# Binding a Galectin Around a Loop Phenylalanine

A phenylalanine on a surface loop marks this site on a galectin from Cyanophyceae. Nearby loops offer prolines, an arginine and exposed backbone. Here a 71-residue minibinder is mutated against that surface. The structures are computed, and every effect on binding is a prediction rather than a measurement.

Target sequence: MADQWIEIAGTVQPGHQVASGAAADNPYPTGTIALQIPYFQALGLDLTAYFAGTLNISIAPHQFQLIHPQYRFEQVHWTNQHPPENFSFSACHVIFDSIRYGAWIYYPDPSTKQTHFQTTSTLEILAPPIRGIAYGDRLTLEINASEVNIY

Starting binder: MKIYKMTGVEVDGIIVQAVDDELWIMRNGKWYVYDKEELKKIKDDPEIVELQEKAKKIAEENGLEVEEIEI

A model of the two together, with the target as the first chain:
Amino acid sequence: MADQWIEIAGTVQPGHQVASGAAADNPYPTGTIALQIPYFQALGLDLTAYFAGTLNISIAPHQFQLIHPQYRFEQVHWTNQHPPENFSFSACHVIFDSIRYGAWIYYPDPSTKQTHFQTTSTLEILAPPIRGIAYGDRLTLEINASEVNIY
Amino acid sequence: MKIYKMTGVEVDGIIVQAVDDELWIMRNGKWYVYDKEELKKIKDDPEIVELQEKAKKIAEENGLEVEEIEI
Repeated sequence: MADQWIEIAGTVQPGHQVASGAAADNPYPTGTIALQIPYFQALGLDLTAYFAGTLNISIAPHQFQLIHPQYRFEQVHWTNQHPPENFSFSACHVIFDSIRYGAWIYYPDPSTKQTHFQTTSTLEILAPPIRGIAYGDRLTLEINASEVNIY
Repeated sequence: MKIYKMTGVEVDGIIVQAVDDELWIMRNGKWYVYDKEELKKIKDDPEIVELQEKAKKIAEENGLEVEEIEI
């Protein structure tokens, strides 16, 4: 399968875990990503040098659908608080302030996700720390069209 | 100043993480990265010290690995 890199404009948005909200909206005081990273590492995807939180990037009015993600991990039991979940990952790049960062589209399978759904116009991105990025910032995503359909 | 090498921990809506010799903070919708030289300049900042101590406590209470590094 040949890579087909495409560029799409995005806007950084708040996520449910980074929004100013009640602690009752987050059952994981350490954050879910930090708890999951060791499990993904054991499955062959090393995210230990990544920021342990998602960049939520809106590509509206476009939408996305994962069709052939590079990784699909099934029945990952990262917590005892609910059943195992499926996770898909597709490599991407975040371009911000003329710097290109290697990153991953992070996609908990909606059929197994227990706590929250994102809209099909908002991508959850795991990236290394990007100095100075903030809610409302515009950026460019470089997405692999052979793995992800943008429409 | 001490930094606590650990994965990301949320303290009062602020994410605190330290990898290698850098401190990473996400607060009020903005991402701050303090490299080793920047950490030397802020080593006595009481807000940063308190944030890290709270993060360390939360990490330990949840079984996350924490390694103390002196700057």

At the start, binder residues Ile15, Gln17, Trp24, Met26 and Trp31 surround that phenylalanine, target Phe51. Each variant is made from, and compared with, the working design, meaning the best so far.

## The sheet and its surroundings

Problem: What does Gly8Asp/Trp31Met do in a binder loop and strand 5?

Solution: It ranks about the same and is not kept. Where Gly8 only grazes the target, Asp8 hydrogen-bonds to target Thr30 and Gly31. Met31 retains the tryptophan's backbone bonds and contact with target Phe51, but packs against Pro129 and Ile130 instead of Leu55 and Ile133. The added hydrogen bonds bring no net gain.

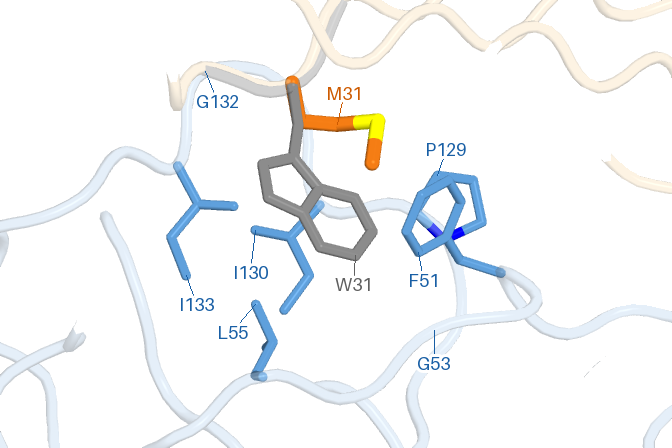
Trp31Met, with the old side chain gray, the new one orange, and target residues including Phe51, Leu55 and Pro129 blue. Dashes in these pictures mark polar contacts in a single prediction; the text goes by what most predictions agree on, which may be fewer bonds.

Problem: How does Met26Asn/Lys30Arg fare in strands 4 and 5?

Solution: The modelled interface deteriorates. Met26 originally touches target Phe51, and Lys30 lies against target Gly132 and Ala134. The variant cannot be placed reliably, but a short, polar asparagine may be a poor partner for an aromatic ring.

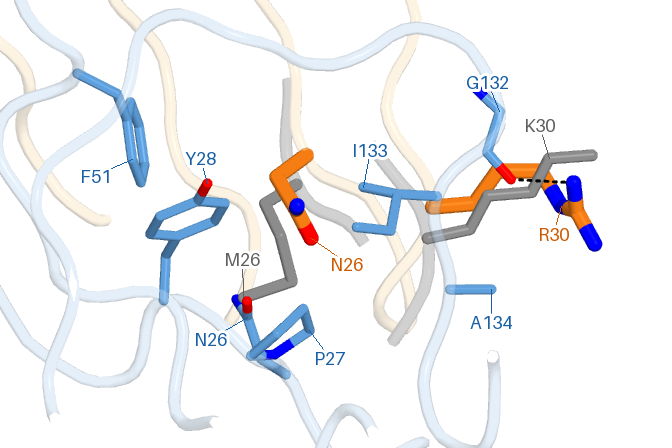
Met26Asn/Lys30Arg near target Phe51, Gly132 and Ala134.

Problem: What follows from Val9Ala/Val33Gln, in strands 2 and 5?

Solution: This is a poorer predicted binder, with an uncertain position on the target. Val9 only brushes target Thr30, whereas Val33 rests against target Pro129 and Arg131. Both mutations remove a branched, strand-favoring side chain, and either could be responsible.

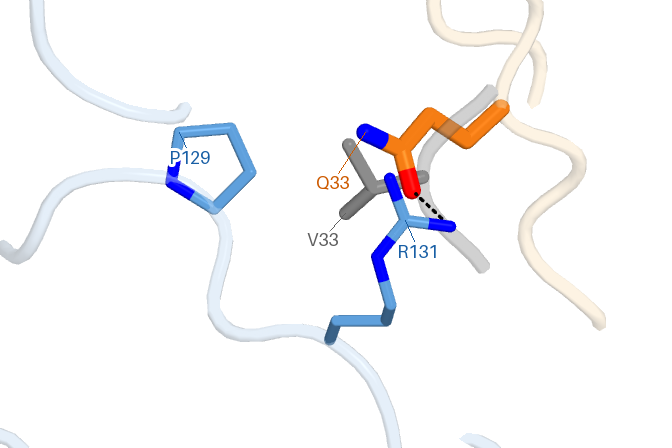
Val33Gln beside target Pro129 and Arg131.

Problem: What happens with Ile15Trp/Asn62Met, in strand 3 and helix 2?

Solution: The variant ranks lower. Ile15 contacts target Phe51 and Asn62 contacts target Thr30, but their replacements have no dependable placement. Tryptophan might crowd the phenylalanine, though its effect is not isolated.

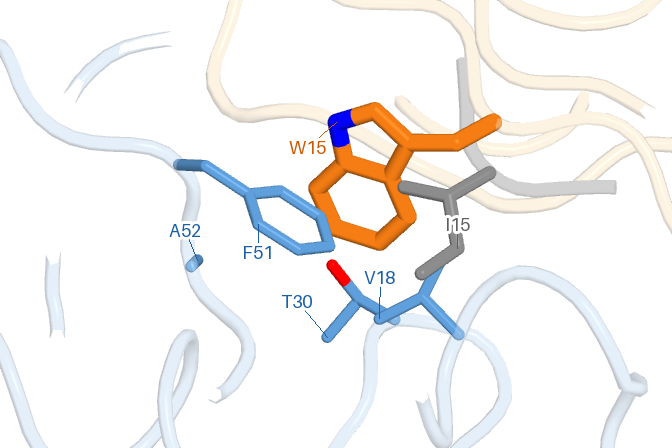
Ile15Trp near target Val18, Thr30, Phe51 and Ala52.

Problem: How does strand 2 respond to Val9Asn alone?

Solution: The design is predicted to bind more weakly, and no clear binding arrangement emerges. Valine's faint contact with target Thr30 does not explain this. It may instead help support the binder's own sheet.

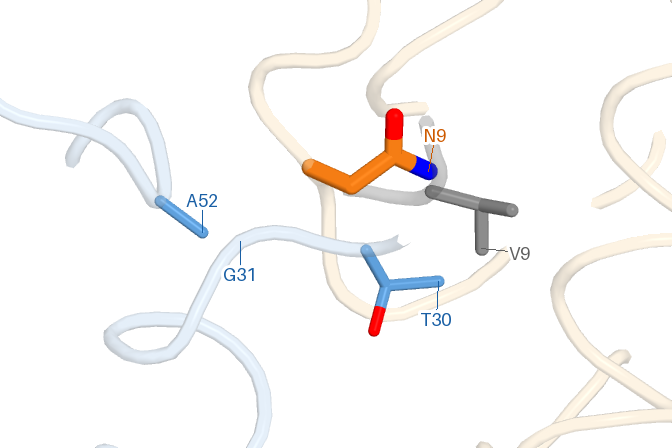
Val9Asn near target Thr30, Gly31 and Ala52.

Problem: What does Ile15Ser/Trp31Met do in strands 3 and 5?

Solution: The modelled interface improves, and this becomes the working design. Both smaller residues still touch target Phe51. Met31 again trades packing against target Leu55 and Ile133 for Pro129 and Ile130, keeping its backbone bonds to Gly132 and Ile133. Binder Trp24 also reaches target Tyr50. Less bulk may let the sheet settle better, but the credit belongs to the pair.

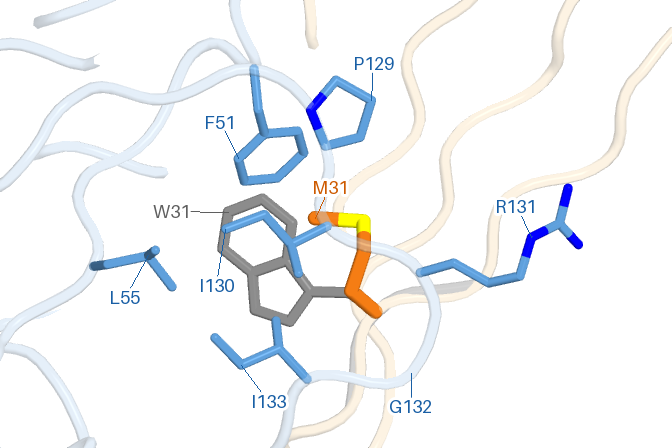
Trp31Met among target Phe51, Leu55, Pro129, Ile130 and Ile133.

Problem: How do the charge changes of Lys30Glu/Met31Lys affect strand 5?

Solution: The variant ranks far lower, with no trustworthy model of the complex. In the working design, Lys30 lies along target Gly132 and Ala134, while Met31 sits among target Phe51, Pro129 and Ile130. Burying lysine in that nonpolar patch is plausibly costly, and the neighboring charge reversal may contribute.

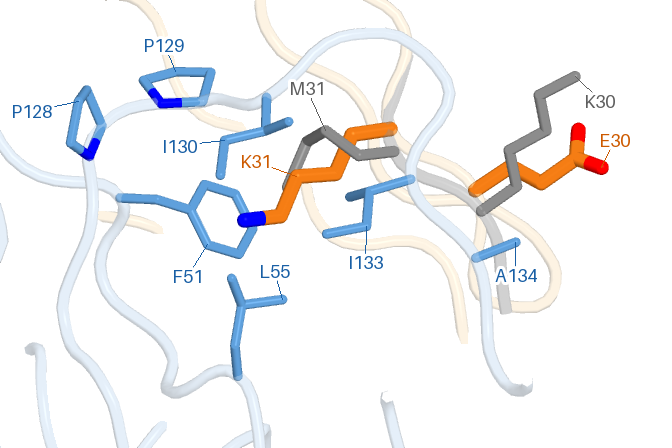
Lys30Glu/Met31Lys near target Phe51, Pro129, Ile130 and Ala134.

## Along the target's loops

Problem: What comes of Glu10Ala/Gln17Val, in strands 2 and 3?

Solution: Predicted binding weakens. Ala10 loses glutamate's hydrogen bond to target Ala22, although its backbone bonds to Pro29. Val17 still touches target Phe51 but cannot reproduce glutamine's bonds to the Tyr50 and Ala52 backbone. Binder Ser15 exchanges its Phe51 contact for a bond to target Ser20. The lost polar contacts may outweigh the new ones.

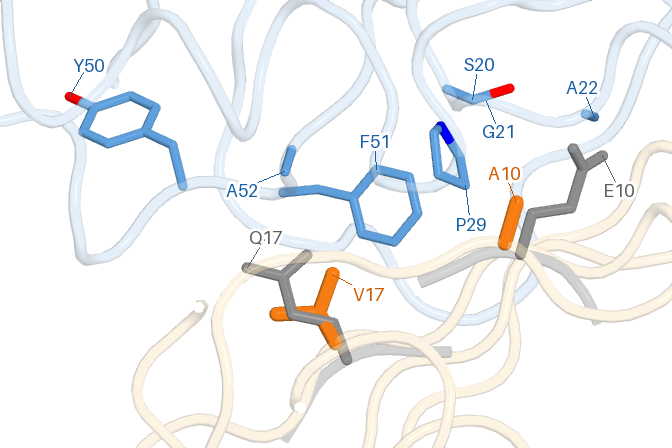
Glu10Ala/Gln17Val with target Ala22, Pro29, Tyr50, Phe51 and Ala52.

Problem: What is the effect of Leu64Met, in a binder loop?

Solution: The ranking is essentially unchanged, so Leu64 stays. Either side chain rests against target Thr30, and binder Ile58 gains a contact with target Pro29. These similarly sized nonpolar residues seem interchangeable here.

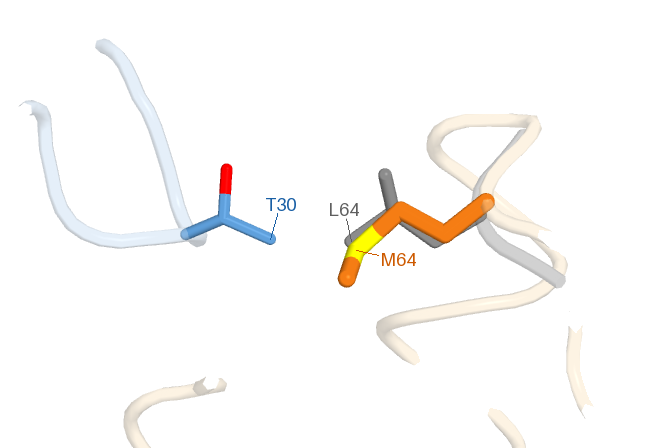
Leu64Met beside target Thr30.

Problem: How does Ser15Ala/Val33Ala fare in strands 3 and 5?

Solution: It is a far poorer predicted binder, and its contacts cannot be assigned with confidence. Beforehand, Ser15 touches target Phe51 and Val33 spans target Pro129 and Arg131. Alanine may be too short to fill the valine's place, though losing the serine hydroxyl could also matter.

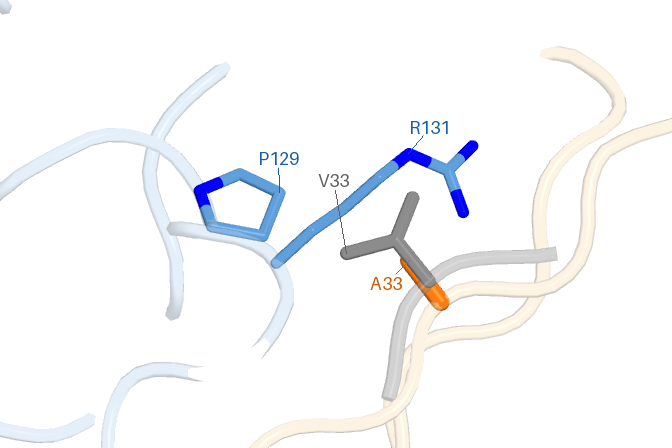
Val33Ala beside target Pro129 and Arg131.

Problem: What does Gly8Asp/Glu10Arg do in strand 2 and the loop before it?

Solution: The variant ranks higher and becomes the working design. Asp8 replaces glycine's glancing contacts with hydrogen bonds to target Thr30 and the Gly31 backbone. Arg10 gives up glutamate's contacts with target Gly21 and Ala22 and bonds backbone to backbone with Pro29. Together they may secure this target loop, although their separate contributions are unknown.

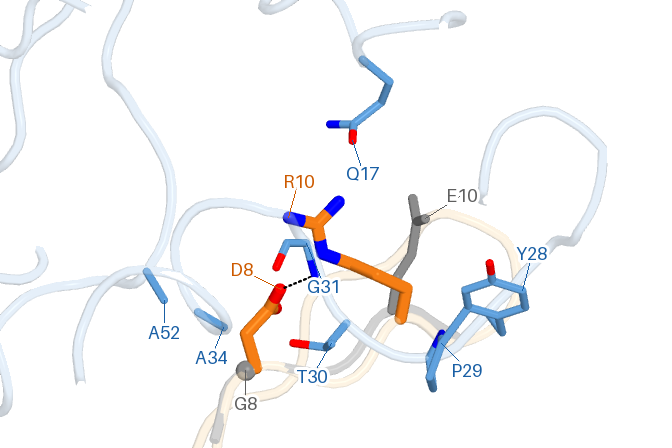
Gly8Asp/Glu10Arg near target Pro29, Thr30 and Gly31.

## Around target Arg131 and Phe51

Problem: What happens with Val33Gln on its own?

Solution: The modelled interface deteriorates sharply. Gln33 keeps the backbone hydrogen bond to target Arg131 and the contact with Pro129, but no longer packs against the arginine. Binder Ser15 also loses touch with target Phe51. A compact nonpolar side chain seems to fit this spot better than a flexible amide.

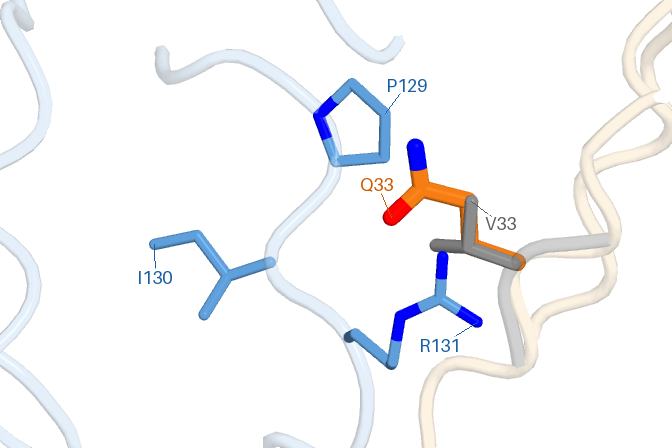
Val33Gln with target Pro129, Ile130 and Arg131.

Problem: What follows from Glu38Gln/Leu64Lys, in helix 1 and a loop?

Solution: The design is predicted to bind more weakly. Glu38's salt bridge to target Arg131 becomes a hydrogen bond, and Lys64 lacks even leucine's light contact with target Pro29 and Thr30. Binder Asp8 loses its bond to Thr30, and binder Ser15 its contact with Phe51. Removing the charge pair is a plausible cause, but is not tested alone.

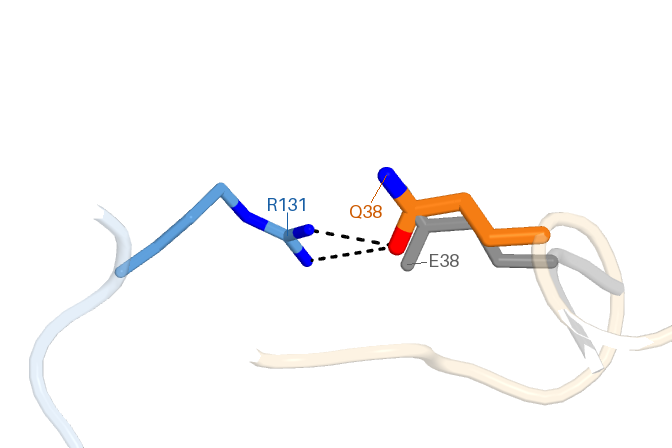
Glu38Gln beside target Arg131.

Problem: How does Gln17Met/Asp35Tyr fare in strand 3 and a loop?

Solution: It ranks much lower. Met17 lies against target Phe51 and Ala52 but lacks the amide that bonds to the Tyr50 and Ala52 backbone. Asp35 skims target Arg131, while Tyr35 finds no lasting partner. As with Val17, nonpolar contact may not compensate for lost hydrogen bonds, although both variants carry another mutation.

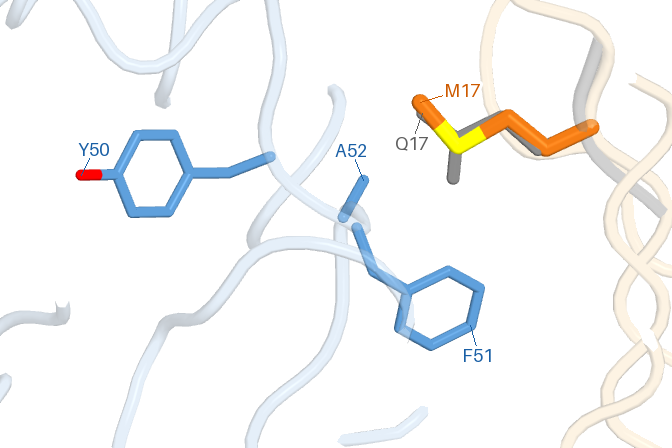
Gln17Met with target Tyr50, Phe51 and Ala52.

Problem: What does Val33Phe, adding an aromatic ring to strand 5, do?

Solution: Predicted binding is far weaker. Phe33 retains valine's contacts with target Pro129 and Arg131, so the local contacts do not explain the drop. Elsewhere, binder Ser15 leaves target Phe51, and binder Gln17 trades its Tyr50 bond for packing against Phe51 and Ala52. Given the glutamine and alanine variants, position 33 may need valine's particular size and shape.

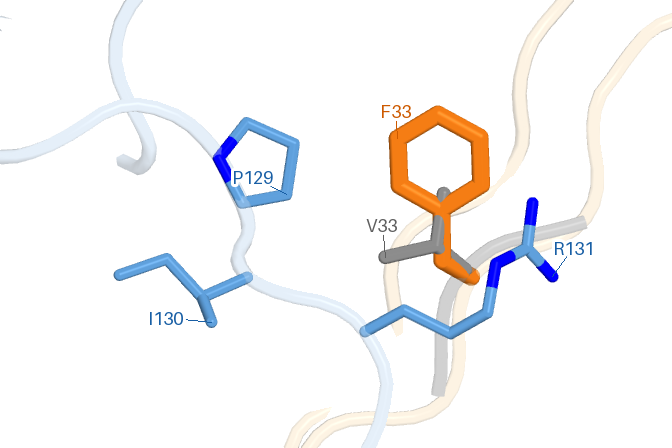
Val33Phe with target Pro129, Ile130 and Arg131.

## The flanks of the interface

Problem: What comes of Arg10Glu/Val33Ala, in strands 2 and 5?

Solution: The result is a much poorer predicted binder with no settled position on the target. In the working design, Arg10's backbone bonds to target Pro29, and Val33 lies against Pro129 and Arg131. Earlier working designs tolerate Glu10, so suspicion falls on Ala33, without clearing the charge reversal.

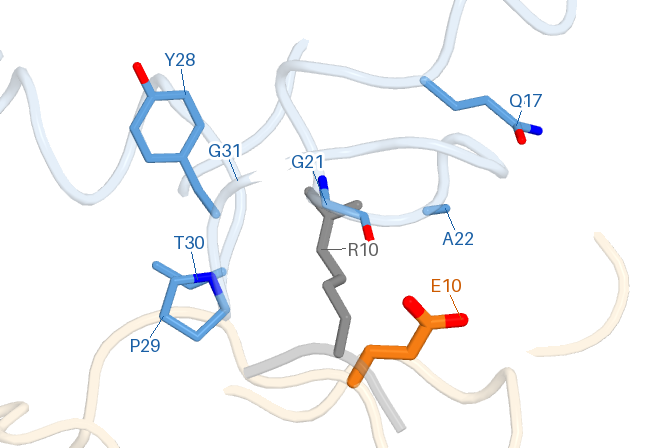
Arg10Glu near target Gly21, Ala22, Pro29 and Thr30.

Problem: What is the effect of Val19Ser, in a binder loop?

Solution: The variant is predicted to bind far more tightly and becomes the working design. Val19 scarcely reaches target Thr48, and Ser19 has no persistent target contact. Binder Arg10 gains packing against target Pro29. Binder Ser15 and Gln17 shift just as they do with Val33Phe, so those shifts alone cannot explain the gain. Serine may suit the loop's shape or exposure to water better.

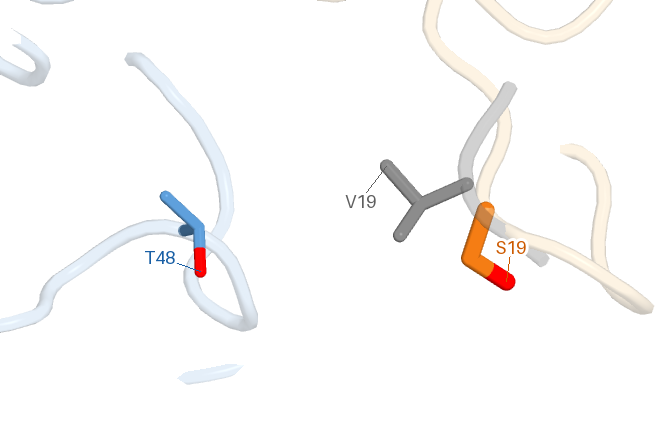
Val19Ser beside target Thr48.

## The whole interface

The best design carries Gly8Asp/Glu10Arg/Ile15Ser/Val19Ser/Trp31Met. It ranks far higher than the starting binder, and its interface is modelled with confidence.

Final binder: MKIYKMTDVRVDGISVQASDDELWIMRNGKMYVYDKEELKKIKDDPEIVELQEKAKKIAEENGLEVEEIEI

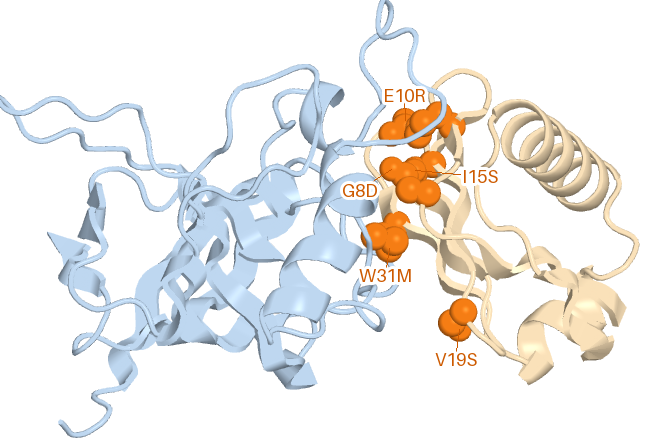
The final complex, with the target pale blue, the binder pale orange and the side chains that differ from the start as orange spheres.

The predictions favor a largely nonpolar cradle for target Phe51, formed by binder Trp24, Met26 and Met31. Beside it, binder Gln17 supplies an amide for the target's backbone at Ala52. Backbone bonds from binder Gly29 and Met31 align the sheet's edge with target Tyr135, Gly132 and Ile133.

Against target Pro129 and Arg131, they favor compact Val33, with acidic Asp35 and Glu38 on the binder pairing with the arginine. Binder Asp8 and Arg10 hold the target loop from Pro29 to Gly31, and in the final model Arg10 also bonds to the backbone of target Ser20 and Gly21. Serine is favored at binder position 19 and, in combination with Met31, at position 15.

The clearest mutations to avoid are glutamine or phenylalanine at binder position 33 and asparagine at 9. With less certainty, the paired mutations argue against alanine at 33, a bulky ring at 15, a short polar residue at 26, a charge at 31, and removing either the amide at 17 or the negative charge at 38.